# Binding a greasy patch with a charged rim

How does a small protein cover a hydrophobic surface without stranding the charges around it? The ABC1 atypical kinase-like domain-containing protein from Bilateria poses this problem: its site mixes leucine, valine and phenylalanine with lysines, arginines and exposed loop backbone. Our binder is a three-helix miniprotein of 64 residues. All structures and binding changes here come from computational prediction, with nothing measured in the lab.

Target sequence: MLLLDFGASREYSKPFMDQYVRILKAACDGDRDTVLKVSKDLGFLTGYESKVMEEAHVDAVMILGEVFRKEGKYDFGHQDMTRRIQNLAQIMLTHRLCPPPEEVYSLHRKLSGVFLLCTKLNIALDCRSKFIRLYNQYVFG

Starting binder: GKSKKELVEEIIRLIKEMMIVEKEGSEASLAEAERQIREFGENTSARDLRDLVSLFAILLRAAQ

Predicted complex (target, then binder):
């Protein structure tokens, strides 16, 4: 389906897409431990980062996950998402050991861009139901 | 590829259609969204606009 379309586009490898889908689902479920673990597997983190960096990274992913966690319409205009992520980005900038792999950076930036535009437009969308539909159709492996 | 102006028009179409599907689409809200998207497009690169078109198209398909 749409997530399979990303994999089939050849811009992102299947192993990467499997793990990115796992991060999004973990963030949707509020599962911080899995977000951290998969972030290391994907190369978002090297595994040698400080506790401060690990927490800031997971917090930022969890803020994006709020979009998929909310039942019904997520109101981008009332979440202050941009400022919250920018504050965490400042912490991560000073503590990051290595830049993330190109695939990781590219897809994460694109998704964040969608949410940023929705925030600027003050719109509300039912993102959870769309994500769950795509997730249930996604084939791992 | 598509010009920046063409990409902005496509984003407008996709977002307005999504707003209608979500039942957020009053005449005033659609007009305001269009205005803000044009302003956003003036300050956004063609590459970023192409990425947004692609992702919004995926979201609209998932909404149907």
């Amino acid at each position: 389906m749409l997530l399979l379309d990303f994999g089939a586009s050849r811009e992102y490898s299947k192993p990467f897409m499997d793990q990115y889908v796992r991060i999004l689902k973990a963030a949707c479920d509020g599962d911080r431990d899995t977000v951290l673990k998969v972030s290391k597997d994907l190369g978002f983190l090297t595994g040698y980062e400080s506790k401060v960096m690990e927490e800031a990274h997971v917090d930022a992913v969890m803020i994006l996950g709020e979009v998929f966690r909310k039942e019904g319409k997520y109101d981008f205009g009332h979440q202050d998402m941009t400022r919250r992520i920018q504050n965490l980005a400042q912490i991560m900038l000073t503590h990051r050991l290595c830049p993330p792999p190109e695939e990781v950076y590219s897809l994460h930036r694109k998704l964040s861009g969608v949410f940023l535009l929705c925030t600027k437009l003050n719109i509300a969308l039912d993102c959870r139901s769309k994500f769950i539909r795509l997730y249930n159709q996604y084939v791992f492996g | 590829g598509k010009s920046k102006k063409e990409l902005v028009e496509e984003i407008i179409r996709l977002i307005k259609e999504m707003m209608i599907v979500e039942k957020e689409g009053s005449e005033a809200s659609l007009a305001e969204a269009e205005r803000q998207i044009r302003e956003f497009g003036e300050n956004t690169s063609a590459r970023d606009l192409r990425d947004l078109v692609s992702l919004f198209a995926i979201l609209l398909r998932a909404a149907q």

Each mutant is built on the working design, the best so far, and compared with it.

## I58M

I58M weakens predicted binding. On binder helix 3, I58 rests against target L2 and F6, whereas the methionine mutant cannot be placed reliably. A branched side chain may fit here better than a longer, flexible one.

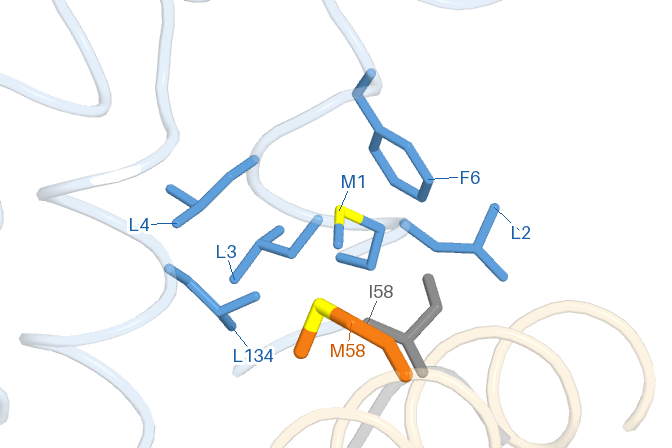
I58M near target L2, F6 and L134, with the old side chain gray, the new one orange and target residues blue. Throughout, dashed lines are the polar contacts of just the one model drawn; the text counts only contacts that most of the models share.

## I15W+Q36A

I15W+Q36A leaves the binder's modelled hold looser. I15 on helix 1 covers target L121, while Q36 on helix 2 only grazes target K120 and L121. The mutant's docking is uncertain. Tryptophan may crowd the interface, but the two effects cannot be separated.

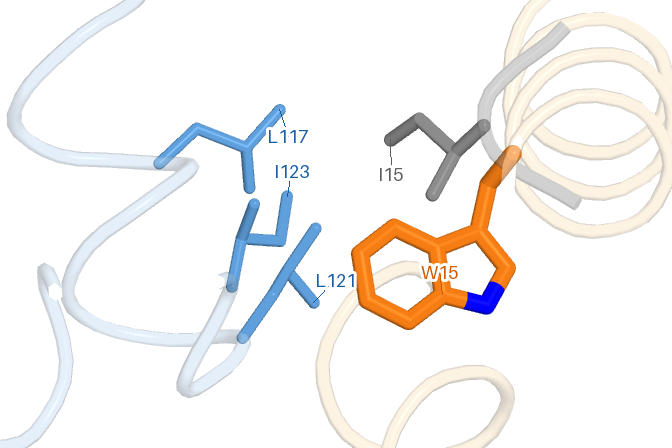
I15W beside target L117, L121 and I123.

## L55D+I58P

Relative to the working design, L55D+I58P weakens the computed association, and no dependable arrangement emerges. L55 on helix 3 normally nestles among target F6, K110 and V114, near binder I58. Either mutation could be responsible: aspartate brings charge to a greasy spot, and proline disrupts helices.

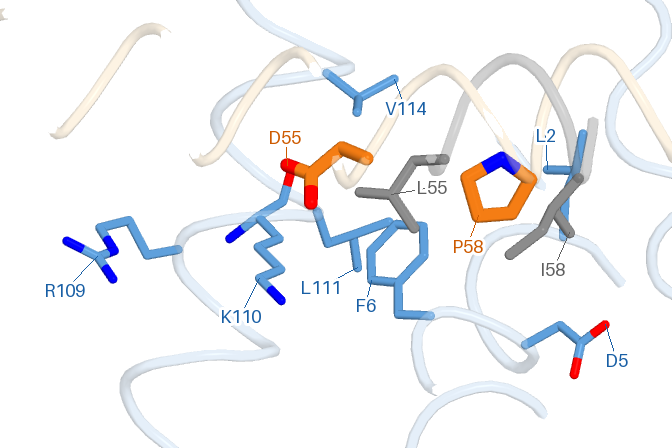
L55D+I58P with target L2, F6, K110 and V114.

## E22M+L59A

For E22M+L59A, the predicted verdict is unfavorable. E22 on helix 1 forms a salt bridge with target K130, lies against L125, and hydrogen-bonds to the D126 backbone, while its own backbone bonds to target K73. L59 on helix 3 hardly reaches the target. The mutant's placement is unresolved, but losing the carboxylate is a plausible cost.

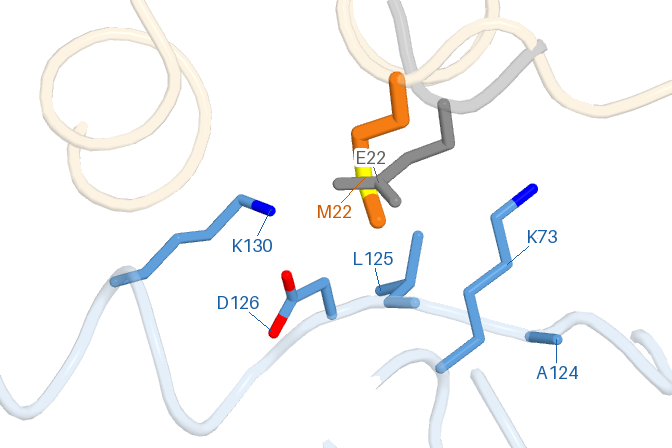
E22M laid onto the earlier design's pose, near target K73, L125, D126 and K130.

## E24Q+Q36K

With E24Q+Q36K in place, predicted binding is much stronger. Binder loop residue 24 trades a salt bridge with target K73 for contact with A124 and a hydrogen bond to its backbone. Where Q36 made glancing contact, K36 bonds to the target K120 backbone and leans on L121. Either new backbone bond could contribute, and both mutations enter the working design.

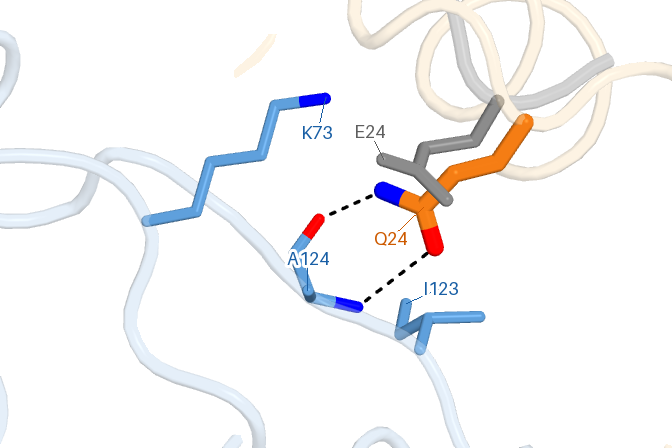
E24Q beside target K73, I123 and A124.

## Q24Y

Q24Y's computed effect is to reduce binding sharply. Tyrosine spreads over target N122, I123 and A124, bonding to the backbone of N122 instead of A124, and binder I58 gains contact with target D5. These contacts do not explain the loss: touching more residues need not mean a better fit.

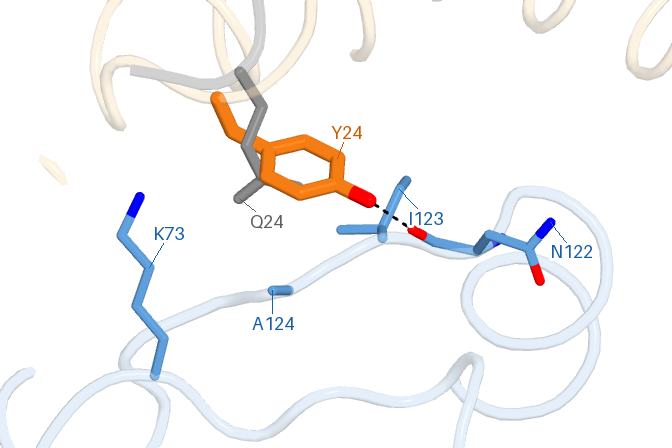
Q24Y with target N122, I123 and A124.

## E22Q+D48N

E22Q+D48N greatly weakens predicted binding, leaving the binder's position uncertain. E22 normally pairs with target K130, and D48 on helix 3 with target R109. The amides preserve size but remove charge, suggesting that at least one of these salt bridges matters.

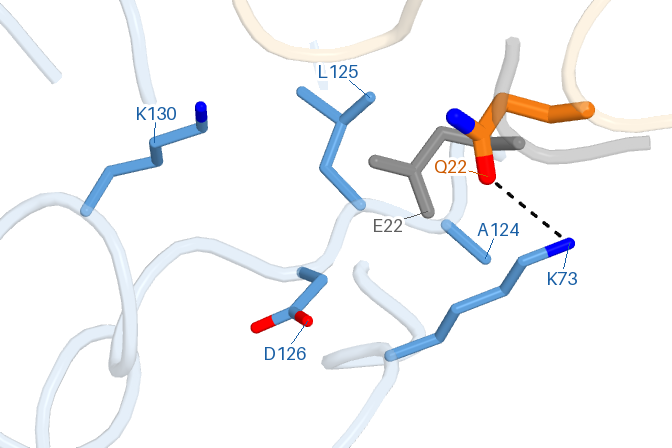
E22Q near target K73, L125 and K130.

## S54W

S54W leaves the expected hold looser. On helix 3, S54 has no consistent target partner, whereas tryptophan reaches target S9 and Y12. The added contact does not account for the decline, though accommodating so large a ring may carry a cost.

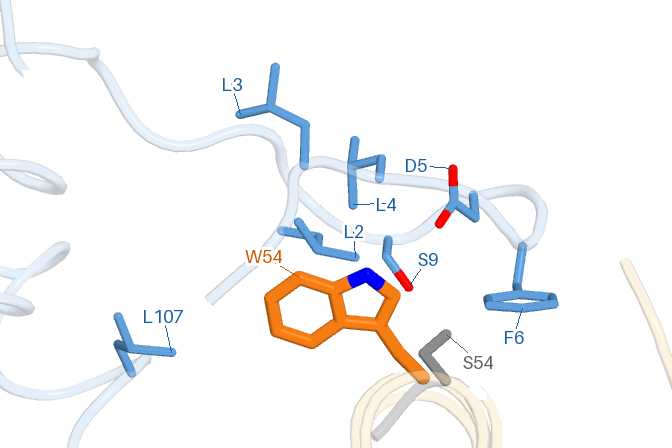
S54W beside target D5, F6 and S9.

## K36Q+L59I

Relative to the working design, K36Q+L59I scarcely alters the modelled association. Q36 keeps contact with target L121 but loses the bond to the K120 backbone. Binder residue 59 still only skims target V114 and K130, and M18 gains contact with target I123. The lysine's hydrogen bond seems dispensable in this setting, but the working design keeps K36 and L59.

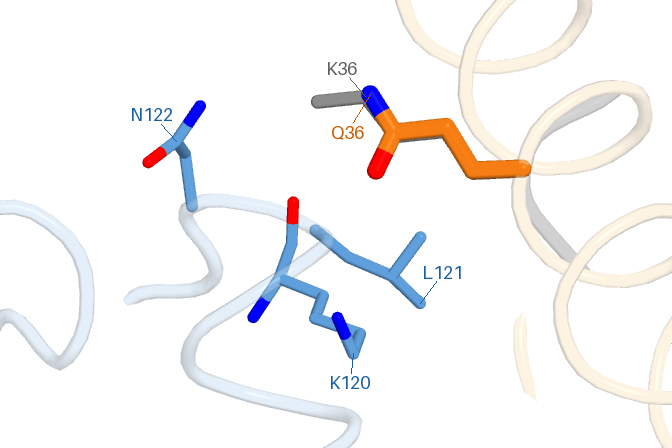
K36Q with target K120, L121 and N122.

## M18L

For M18L, the predicted verdict is favorable. On helix 1, methionine touches target L125 and K130, while leucine retains only L125. The contacts alone do not explain the gain; perhaps leucine, being less flexible, gives up less freedom on binding. L18 is carried forward.

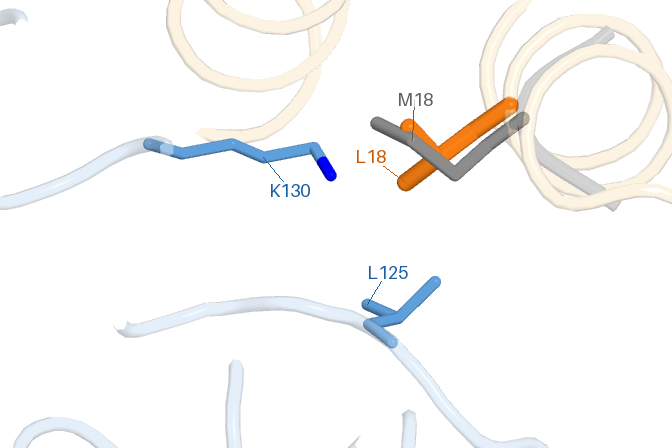
M18L beside target L125 and K130.

## Q24L+A33T

With Q24L+A33T in place, computed binding is weaker. T33 on helix 2 meets target L121 more fully than alanine does, but leucine cannot reproduce Q24's hydrogen bond to target A124. Binder E22 and K36 also lose their bonds to target backbone, and A63 leaves target K130. Losing the polar loop residue may unsettle the wider interface, although T33 could contribute.

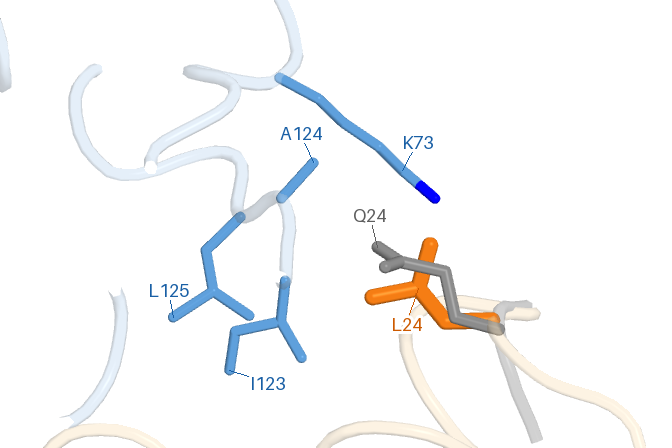
Q24L near target K73, A124 and L125.

## Q24N+L59I

What Q24N+L59I does to predicted binding is reduce it greatly. N24 only brushes the target loop, losing the A124 bond, and I59 remains marginal. The binder shifts: E22 loses its bond to target D126, F40 leaves target K120, and A62 leaves target L134. Since L59I appeared earlier in a neutral pair, asparagine's shorter reach is the likelier cause.

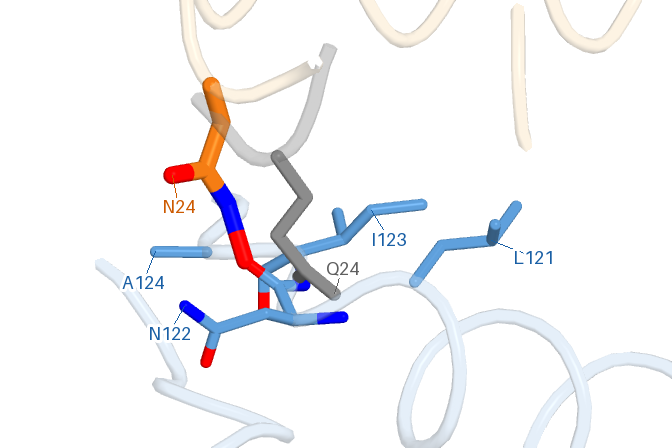
Q24N near target N122, I123 and A124, with the old binder laid onto the new pose.

## Q24E

Q24E has essentially no effect on modelled binding. Glutamate gives up the target A124 backbone and restores the salt bridge with K73, so these similarly long polar residues appear to offer alternative attachments. Each half of E24Q+Q36K has now been reversed with little consequence, hinting that either may suffice, though other mutations complicate the comparison. Q24 stays.

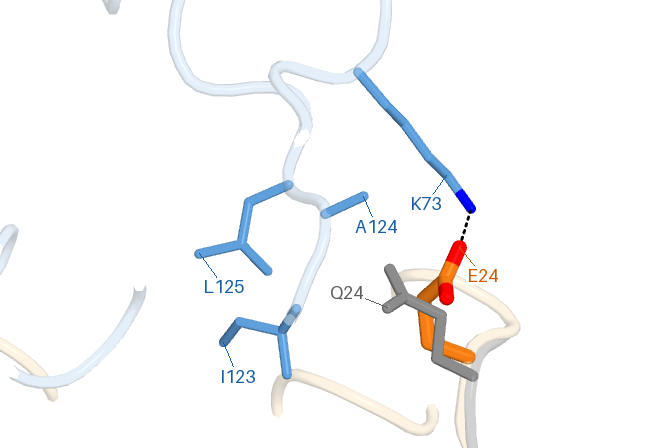
Q24E with target K73 and A124.

## E22S+Q24N

E22S+Q24N leaves the predicted hold far looser, with no trustworthy docking. Both side chains shorten, so serine probably forfeits E22's link to target K130, while asparagine may fall short of target A124. Their shares of the loss are unknown.

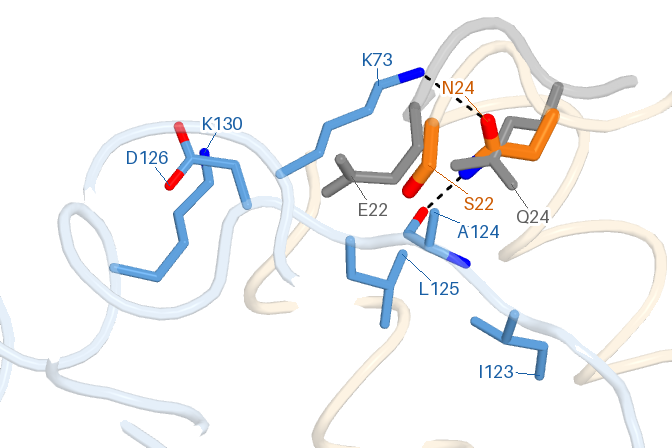
E22S+Q24N near target K73, A124, D126 and K130.

## K23G+L59M

Relative to the working design, K23G+L59M strengthens the computed association. Binder loop residue 23 only grazes target K73, before and after. M59 adds a faint touch of target L125 to those of V114 and K130, while binder L18 loses its L125 contact. These small changes offer no clear explanation. Glycine may relax the loop or remove repulsion from K73, or methionine may fit better. Both are carried forward.

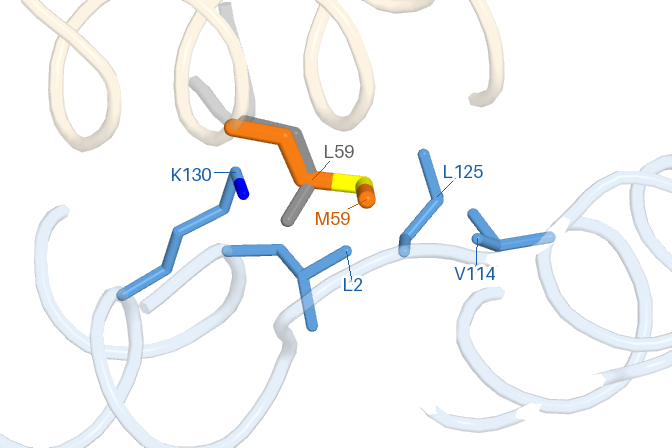
L59M among target V114, L125 and K130.

## D51T+A62L

For D51T+A62L, both on helix 3, the modelled verdict is unfavorable. T51 still touches target K110 but loses the salt bridge. L62 exchanges target L134 for L2, keeping its K130 contact and backbone bond to R133, while binder Q64 loses its own backbone bond to R133. Lost charge pairing or crowding at the helix end could be responsible.

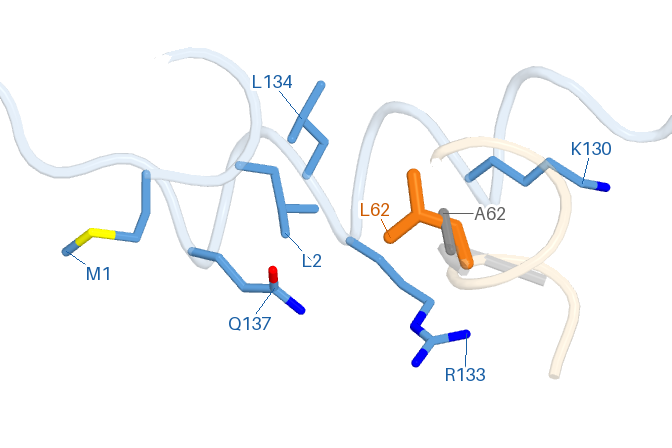
A62L with target L2, K130, R133 and L134.

## M19I+E22K

With M19I+E22K in place, predicted binding is much weaker, and the complex has no reliable geometry. M19 on helix 1 normally lies against target I123. Lysine at 22 would replace attraction to target K130 with repulsion, a likely penalty, though M19I may add to it.

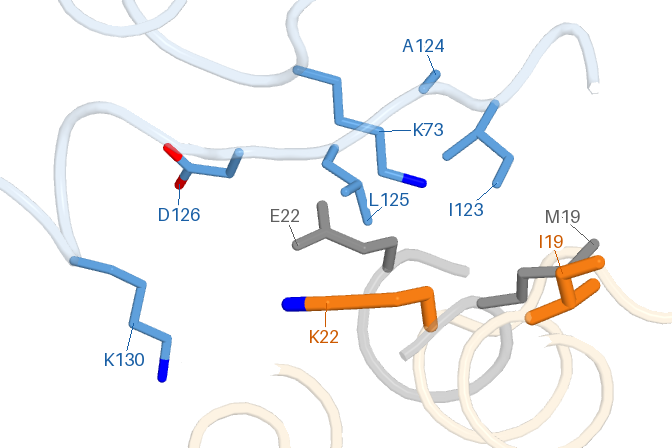
M19I+E22K near target K73, I123, D126 and K130.

## The design with M18L+K23G+E24Q+Q36K+L59M

The best design overall carries these five mutations. It is predicted to bind far better than the start, and its interface is modelled with confidence.

Final binder: GKSKKELVEEIIRLIKELMIVEGQGSEASLAEAERKIREFGENTSARDLRDLVSLFAIMLRAAQ

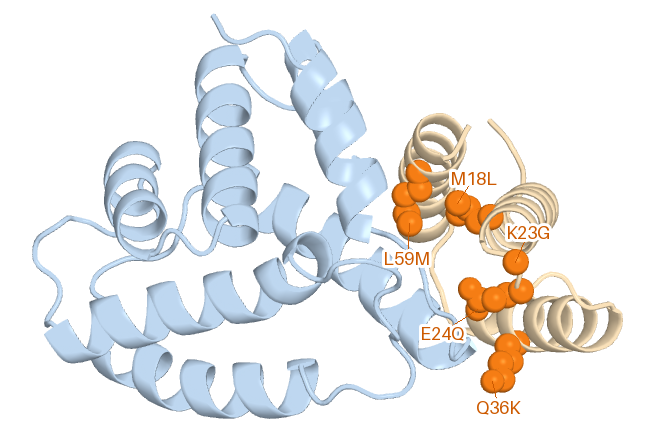
The final complex, with the target pale blue, the binder pale orange and side chains that differ from the start as orange spheres.

## What this target wants

The predictions favor a hydrophobic center. Binder L52, L55 and F56 surround target V114, while I15, I37 and F40 cover the L117 to L121 stretch. M19 meets target I123, and I58 and A62 lie against target L134. Several of these positions are never varied, so their roles rest on modelled contacts alone.

At the rim, the predictions favor acids facing bases: binder E22, D48 and D51 pair with target K130, R109 and K110, respectively. Every mutant that removes one fares worse, though always alongside another mutation. Position 24 suits glutamine or glutamate, K36 offers a bond to target backbone, and position 18 prefers leucine to methionine. G23 and M59 are favored as a pair.

The predictions argue against tyrosine at 24, tryptophan at 54 and methionine at 58. Less directly, they discourage asparagine or leucine at 24, extra bulk at 15, and charge or proline in the hydrophobic face of helix 3.